The starting design was a 67-residue helical minibinder modelled against a flavodoxin family protein from Clostridium.

Target sequence: MYKIFAYVGSYRGNNSYSIQLTKELVKNLNDLLNLDIEFKLYTPDNLKINDCVGCASCFLSGKCSRNDEFEEVKNEILESDIIIFSSPVYFHQVSGAMKTFIDRISYWAHTLELRGKIGVSINVSDTNGNKFVEEYLDKVMSTLGMVVLKNISIQTSNIGNKVAFSSIIRVLSNQIVNSINNKDFHISSIQEIYFQNMKVSINNKSNDEYEKIYWKKNKLFEYDTFSDLFNDSCKINSNEVLCRLNN

Starting binder: QGFSEENILAFARKVLALVMEIDGTEDEEPTEENWQLVYNAVKEDAAAVAAGEGDDDDAKALRKPPQ

Co-folded model of the target and the binder:
């Protein structure tokens, strides 16, 4: 059974294109992958988390000091195989809600906590601003250890009706499934450089520091490349046959 | 009652252009794989509209696809 986790940085509503697109994408993925899939979708309406206050406790202990719903969603993110970050474009950036969520998980960049997971980014604007949000989400998700298979930028002014919307999403869903089935998990040179720099930085820490203990415990130092680490961490990339589409 | 093949093709060309813009490949030649994905998706959605699953705006779009 595979798990899909989505965070949509928009308040829940029937008129949210970010929510509509995300739900329809996952429905298509579920139908096309023909697997037992569990889907969890969170928005600021059903996930109440506070802003990060910059205390840095999470870097020292692996746990946030804030007492809110983040700890409940943390495990659902960590147990997922496919992660979707979806945001409306607010003034050439992600929404405030998406930024709050990203800030609360940012400490995972040092531990590559989302290594081996597949990412999809979604951003929706009326007419413009998509490029900055696309680049930001791709960078965040990649730095956390994911391979981002698709960055979906939608300008709603270009989509004239429901049939065009549904057809576009169905095509994009097929492209994602084809990449999964073909195991087209490309590790960028930027991700390799980040891994090597982090490996040196963490190795220079004292042996009693949390991040070095984490790297030793999870054997991250034993990998020569991020590509090898990602491939060993990826449940989808295991020796077990994943895909029903081979019939 | 369905929609004409000419209208389905015209609509599919519009959807393909939008998909290529999303992919960042609008200046490249369309692949046969992407064309088939688009055509099949539009054909399935047009069939659903013809069976009454769409609204009046959906039916109008398929009868007169945007340029």

It sat along the target helix that carries Val163, Ser167, Ile168, Arg170 and Val171. From binder helix 1, Phe11, Val15, Leu18, Val19 and Ile22 made a hydrophobic stripe that reached a neighbouring target strand, where Asp23 paired with the target's Lys150. Helix 2 laid Leu37, Val38 and Ala41 on the target helix and brought Glu44 and Asp45 to Arg170, while helix 3 covered the target's Asn161 and Val163.

All structures and outcomes here were computed, so "stronger" and "weaker" describe predicted interface quality, untested by experiment. Each variant was compared with the parent, meaning the best design up to that point.

## Variant 1

With E21Q+D23E+L37V, the modelled interface deteriorated sharply, and no reliable pose emerged. In the parent, Asp23 had a salt bridge to the target's Lys150 and a hydrogen bond to Gln175, Leu37 rested on Val171 and Asn174, and Glu21 only grazed Asn158. A longer acid might have misplaced the carboxylate, and valine might have fallen short of the target helix, but the swaps could not be judged separately.

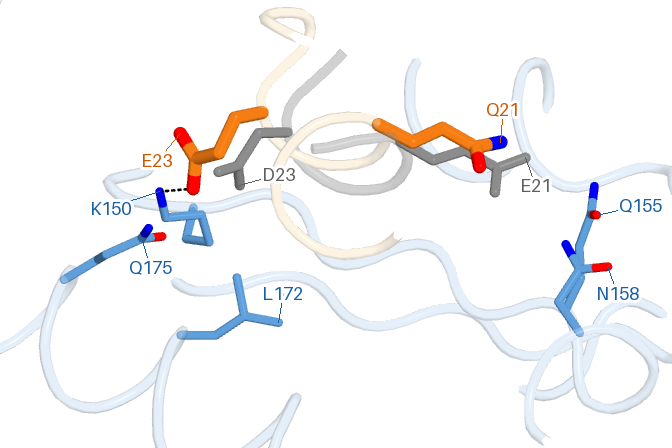
D23E and E21Q near the target's Lys150, Asn158 and Gln175, with old side chains in gray, new ones in orange and target residues in blue. Here and below, any dashes link polar atoms that lie close in one sampled model; the discussion ignores those that don't recur across predictions.

## Variant 2

F11L+E21Q+I22D+E44S was expected to be a weaker binder. Leu11 kept the target's Val163 but lost Asn161 and Ala164, Ser44 gave up the salt bridge to Arg170, and Gln21 stayed peripheral. Asp22 traded packing on Ile154 and Leu172 for a salt bridge to Lys150 and a hydrogen bond to the Ser153 backbone, and the pose shifted. The new polar bonds apparently did not repay the combined losses.

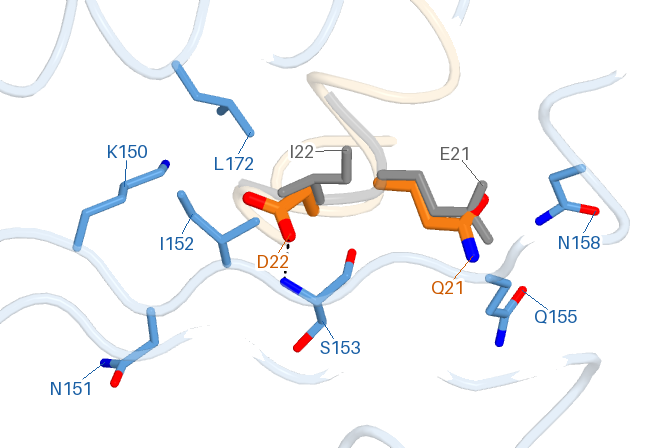
I22D and E21Q beside the target's Lys150, Ser153, Asn158 and Leu172.

## Variant 3

D23Q alone made for a much weaker predicted binder, with no dependable placement on the target. Glutamine can still hydrogen bond, but it is longer than aspartate and has no charge to pair with the target's Lys150. Together with the glutamate in variant 1, this suggested that the gap between Lys150 and Gln175 suited a short side chain, preferably an acid.

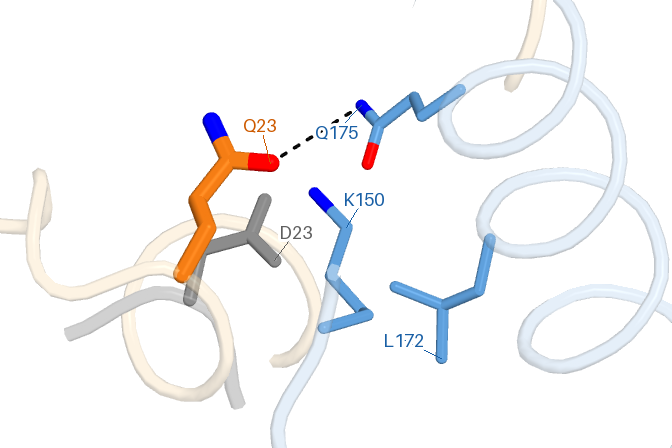
D23Q with the target's Lys150, Leu172 and Gln175.

## Variant 4

The modelled interface fell apart under E33S+A41G+E44G+A61V, leaving no trustworthy pose. Every one of these positions had touched the target: Glu33 at Asn178, Ala41 at Ser167 and Arg170, Glu44 at Arg170, and Ala61 at Asn161. Besides removing contacts, two glycines so close together may have loosened helix 2.

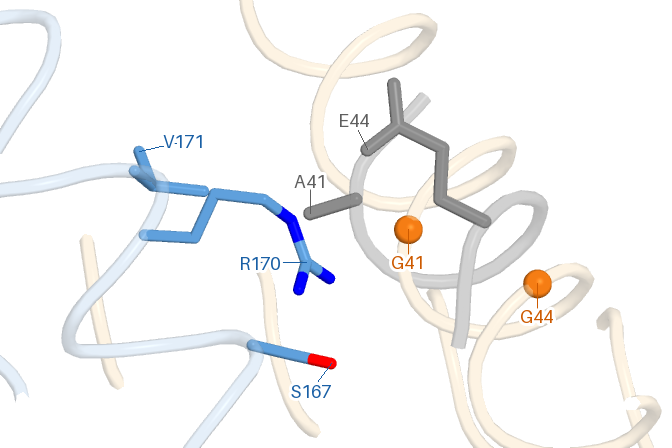
A41G and E44G facing the target's Ser167, Arg170 and Val171.

## Variant 5

F11T+V15L+V19I+L37I was expected to bind far more weakly, and the model could not settle on a pose. The swaps looked mostly conservative, but they reshaped much of the surface lying on the target helix. Val15 had sat on the target's Ser167 and Val19 on Ile168 and Val171, so enlarging both may have crowded a close fit.

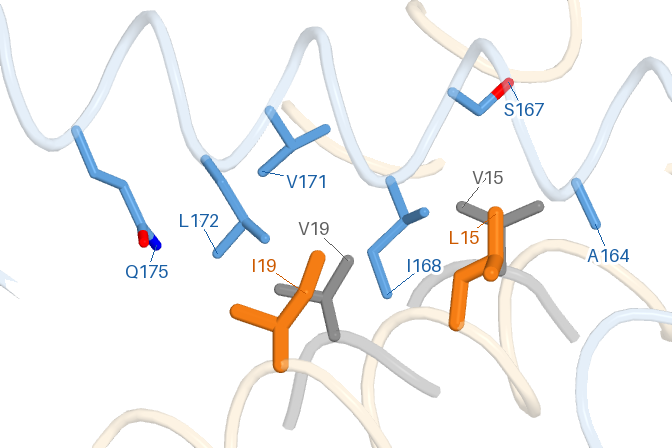
V19I and V15L opposite the target's Ser167, Ile168 and Val171.

## Variant 6

D45E improved the modelled interface and became the new parent. Asp45 had hydrogen bonded to the target's Ser167, including its backbone, and formed a salt bridge with Arg170. Glu45 kept the salt bridge and replaced the hydrogen bonds with packing on Ser166 and Ser167. The extra methylene probably let it lie more comfortably along the helix, enough to offset coming near the like charge of the target's Glu24.

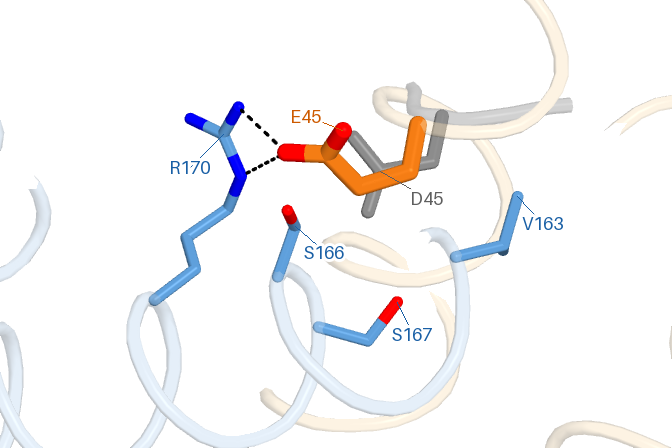
D45E with the target's Ser166, Ser167 and Arg170.

## Variant 7

A large drop in predicted binding followed V15L+V19L+I22M. Leu19 still covered the target's Ile168 and Val171, but Leu15 lost Ala164 and Met22 moved from Leu172 to Ile154. Nearby, the binder's Leu18 left Ile168 for Asn158, Phe11 lost Asn161, and Asp23 lost its hydrogen bond to Gln175. Added bulk seemed to have unseated helix 1, consistent with variant 5.

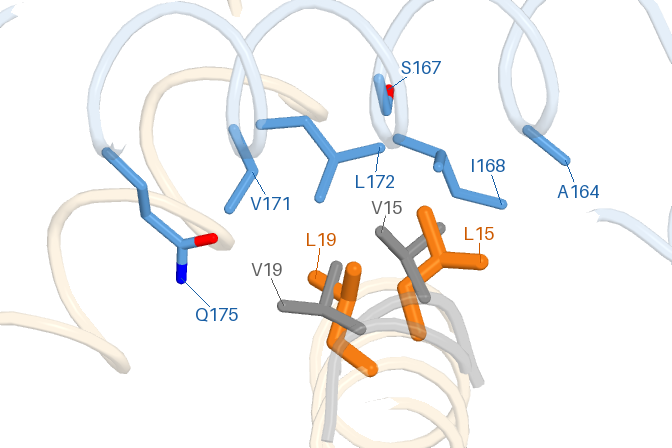
V15L and V19L against the target's Ala164, Ser167, Ile168 and Val171.

## Variant 8

A41L was expected to be a much weaker binder. Alanine had fitted against the target's Ser167 and Arg170, whereas leucine touched Arg170 and Val171. The neighbours suffered too, as Glu44 stopped packing on Arg170 and Glu45 on Ser167. The likely reading was that leucine acted as a wedge where there was room for little more than a methyl group.

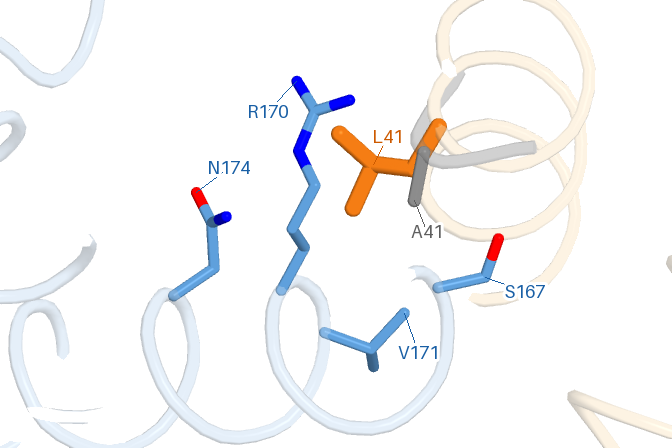
A41L among the target's Ser167, Arg170 and Val171.

## Variant 9

K14Y+A17P+M20Q+N34L gave a stronger predicted binder, and all four swaps were carried forward. Lys14 had only brushed the target's Asn158, while Tyr14 lightly skimmed the stretch from Asn158 to Asn161, plus Ala164. Leu34 added a faint touch on Val171 to one on Gln175. Positions 17 and 20 had no steady target contact before or after. Such light contacts did not clearly explain the gain, and proline, usually a helix breaker, could not be assumed to have helped.

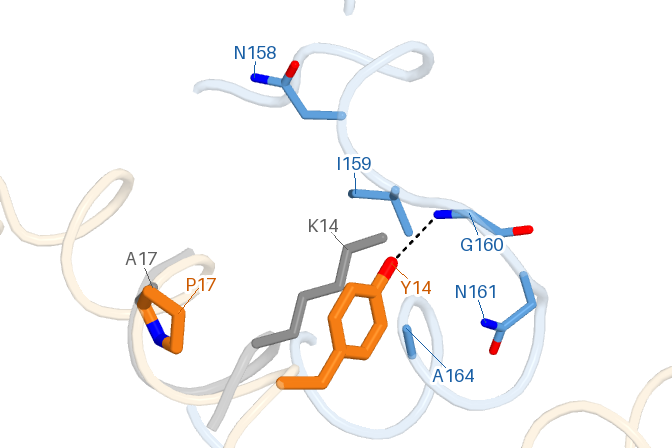
K14Y and A17P near the target's Asn158, Gly160, Asn161 and Ala164.

## Variant 10

L37W left the modelled interface about as good as before, so the parent stayed. Leucine had packed on the target's Asn174, and tryptophan spread over Val171, Gln175 and Asn178 as well. There was evidently room for a big ring, but covering this mostly polar patch brought no clear benefit.

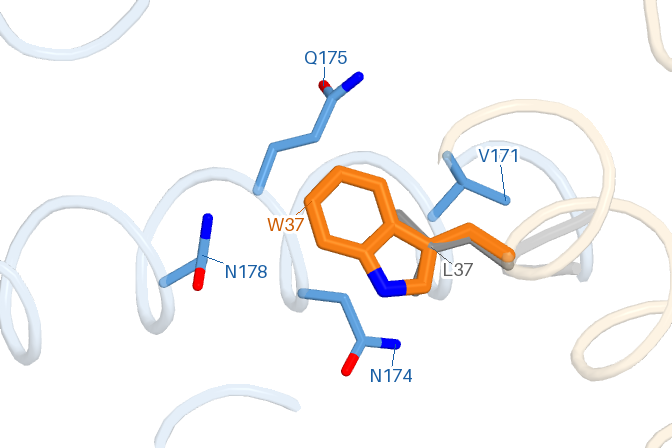
L37W over the target's Val171, Asn174, Gln175 and Asn178.

## Variant 11

The modelled interface deteriorated with I22L+E44Q+L62F. Leu22 retained the target's Ile154 and Leu172 and added Ser153, and Phe62 stayed on Val163. Gln44 still lay against Arg170 but could no longer form a salt bridge. That lost charge pair was the most visible cost, although either hydrophobic swap might also have fitted less well.

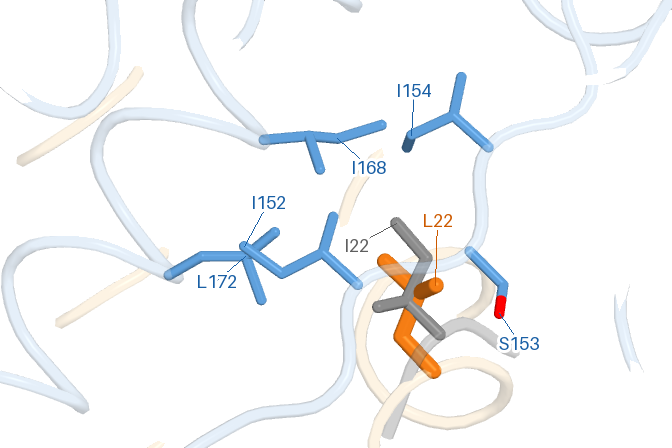
I22L beside the target's Ser153, Ile154 and Leu172.

## Variant 12

Y14M+L18T+D23N was expected to bind more weakly. Met14 lost the tyrosine's light contacts, the smaller Thr18 remained on the target's Ile168, and Phe11 came off Val163 and Ala164. Asn23 hydrogen bonded to Lys150 and Gln175 but had no salt bridge. A pose survived here, unlike with glutamate or glutamine at 23, hinting that length mattered as well as charge.

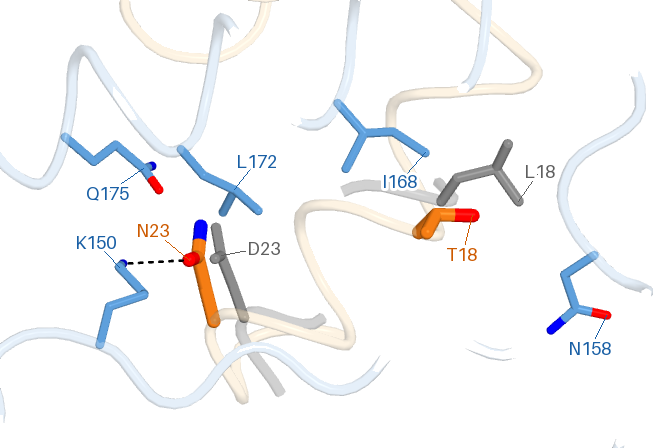
D23N and L18T with the target's Lys150, Ile168 and Gln175.

## Variant 13

Predicted binding fell steeply with A41G+E45R+V49L+L62I. Gly41 and Leu49 made no steady target contact, while Ile62 held on to the target's Val163. Arg45 merely grazed Val163, having lost the packing on Ser166 and Ser167 and the salt bridge to Arg170. Reversing the charge beside that arginine and removing the methyl at 41 probably both hurt. A new salt bridge from the binder's Asp55 to the target's Lys162 did not compensate.

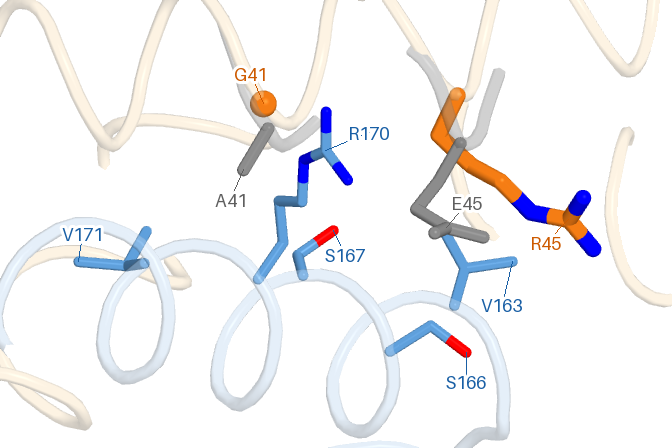
E45R and A41G near the target's Val163, Ser167 and Arg170.

## Variant 14

F11M+V15A+E21R+V42F produced a weaker predicted binder in a shifted pose. Met11 kept only the target's Val163, and Ala15 moved from Ala164 and Ser167 to Ile168. Arg21 gained a hydrogen bond to Gln155 and Phe42 packed on Ala164 and Ser167, but Leu18 lost Ile168 and Ile22 lost Ile154. The new contacts seemed to come at the expense of helix 1's fit.

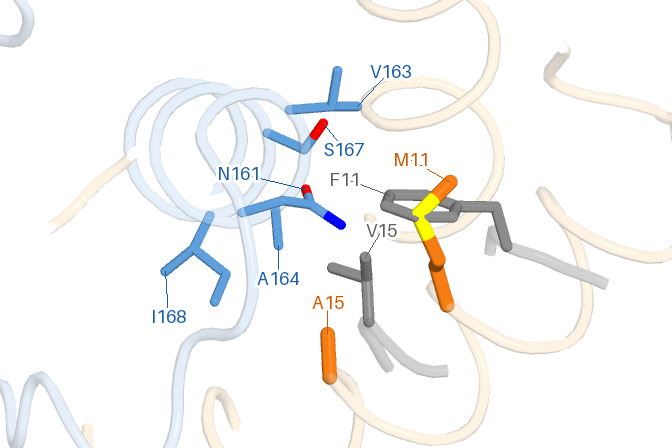
F11M and V15A by the target's Asn161, Val163, Ala164 and Ile168.

## Variant 15

F11Q made no appreciable difference to predicted binding and was not kept. Phenylalanine had packed on the target's Asn161, Val163 and Ala164, whereas glutamine just brushed Asn161 and Ala164. The pose moved, Asp58 and Leu62 left Val163, and Glu44 lost its salt bridge. The contacts did not explain this tolerance, which cautioned against blaming earlier declines simply on losing Phe11 or that salt bridge.

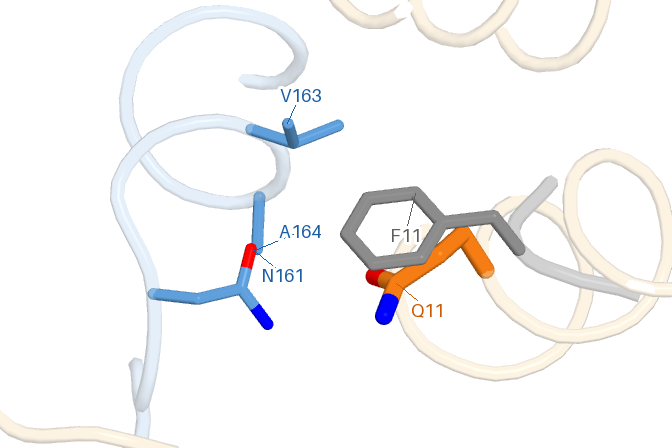
F11Q with the target's Asn161, Val163 and Ala164.

## Variant 16

With A48R+D56E+K60R the modelled interface improved, and the swaps were retained. None of the original residues had steady target contact, and neither did Glu56 or Arg60. Arg48 came near the target's Arg170, normally an unfavorable pairing. The gain may have arisen within the binder itself, but the interface contacts did not account for it.

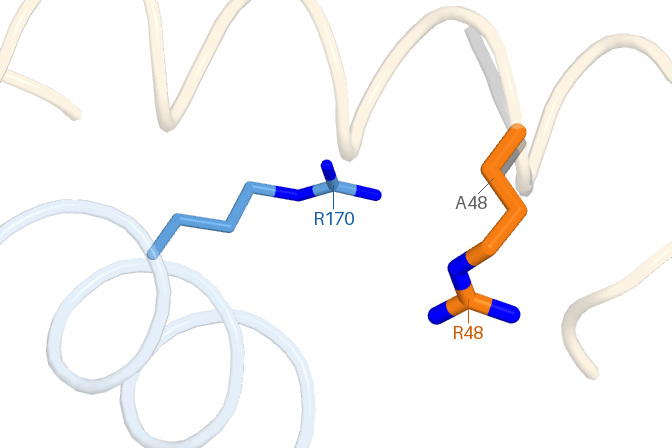
A48R near the target's Arg170.

## The overall best

Variant 16 was the best design, carrying K14Y+A17P+M20Q+N34L+D45E+A48R+D56E+K60R. It had a confidently modelled interface and was expected to be a far stronger binder than the start.

Final binder: QGFSEENILAFARYVLPLVQEIDGTEDEEPTEELWQLVYNAVKEEAARVAAGEGDEDDARALRKPPQ

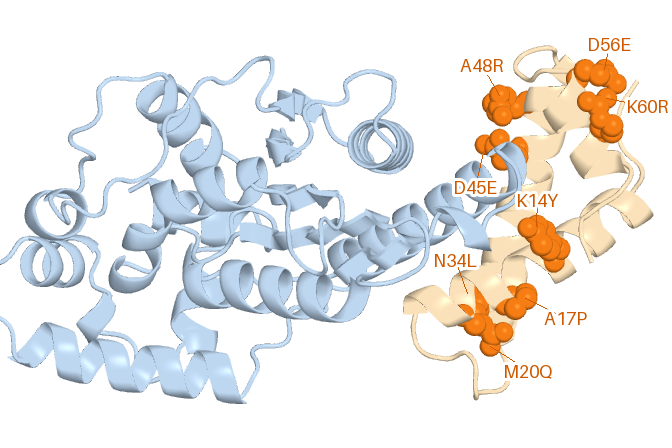
The final complex, with the target in pale blue, the binder in pale orange and side chains that differ from the start as orange spheres.

## What this target wanted

The predictions favored a close hydrophobic fit from binder helix 1: valines at 15 and 19, Leu18 and Ile22, spanning the target's Ala164, Ser167, Ile168, Val171, Leu172 and Ile154. Val38 on helix 2 also covered Val171, and helix 3 rested on Asn161 and Val163. Single swaps gave the firmest guidance, favoring a short acid at 23 for Lys150 and Gln175, alanine at 41 against Ser167 and Arg170, and glutamate over aspartate at 45 for Arg170. Glu44 also paired with that arginine, though its value was less certain. Positions 11 and 37 were more forgiving, accepting glutamine and tryptophan respectively.

The modelled results argued against a longer side chain at 23 or bulk at 41. On the looser evidence of combined swaps, they also discouraged enlarging 15 and 19, putting a charge at 22, placing glycine in helix 2's contact face, and making 45 positive.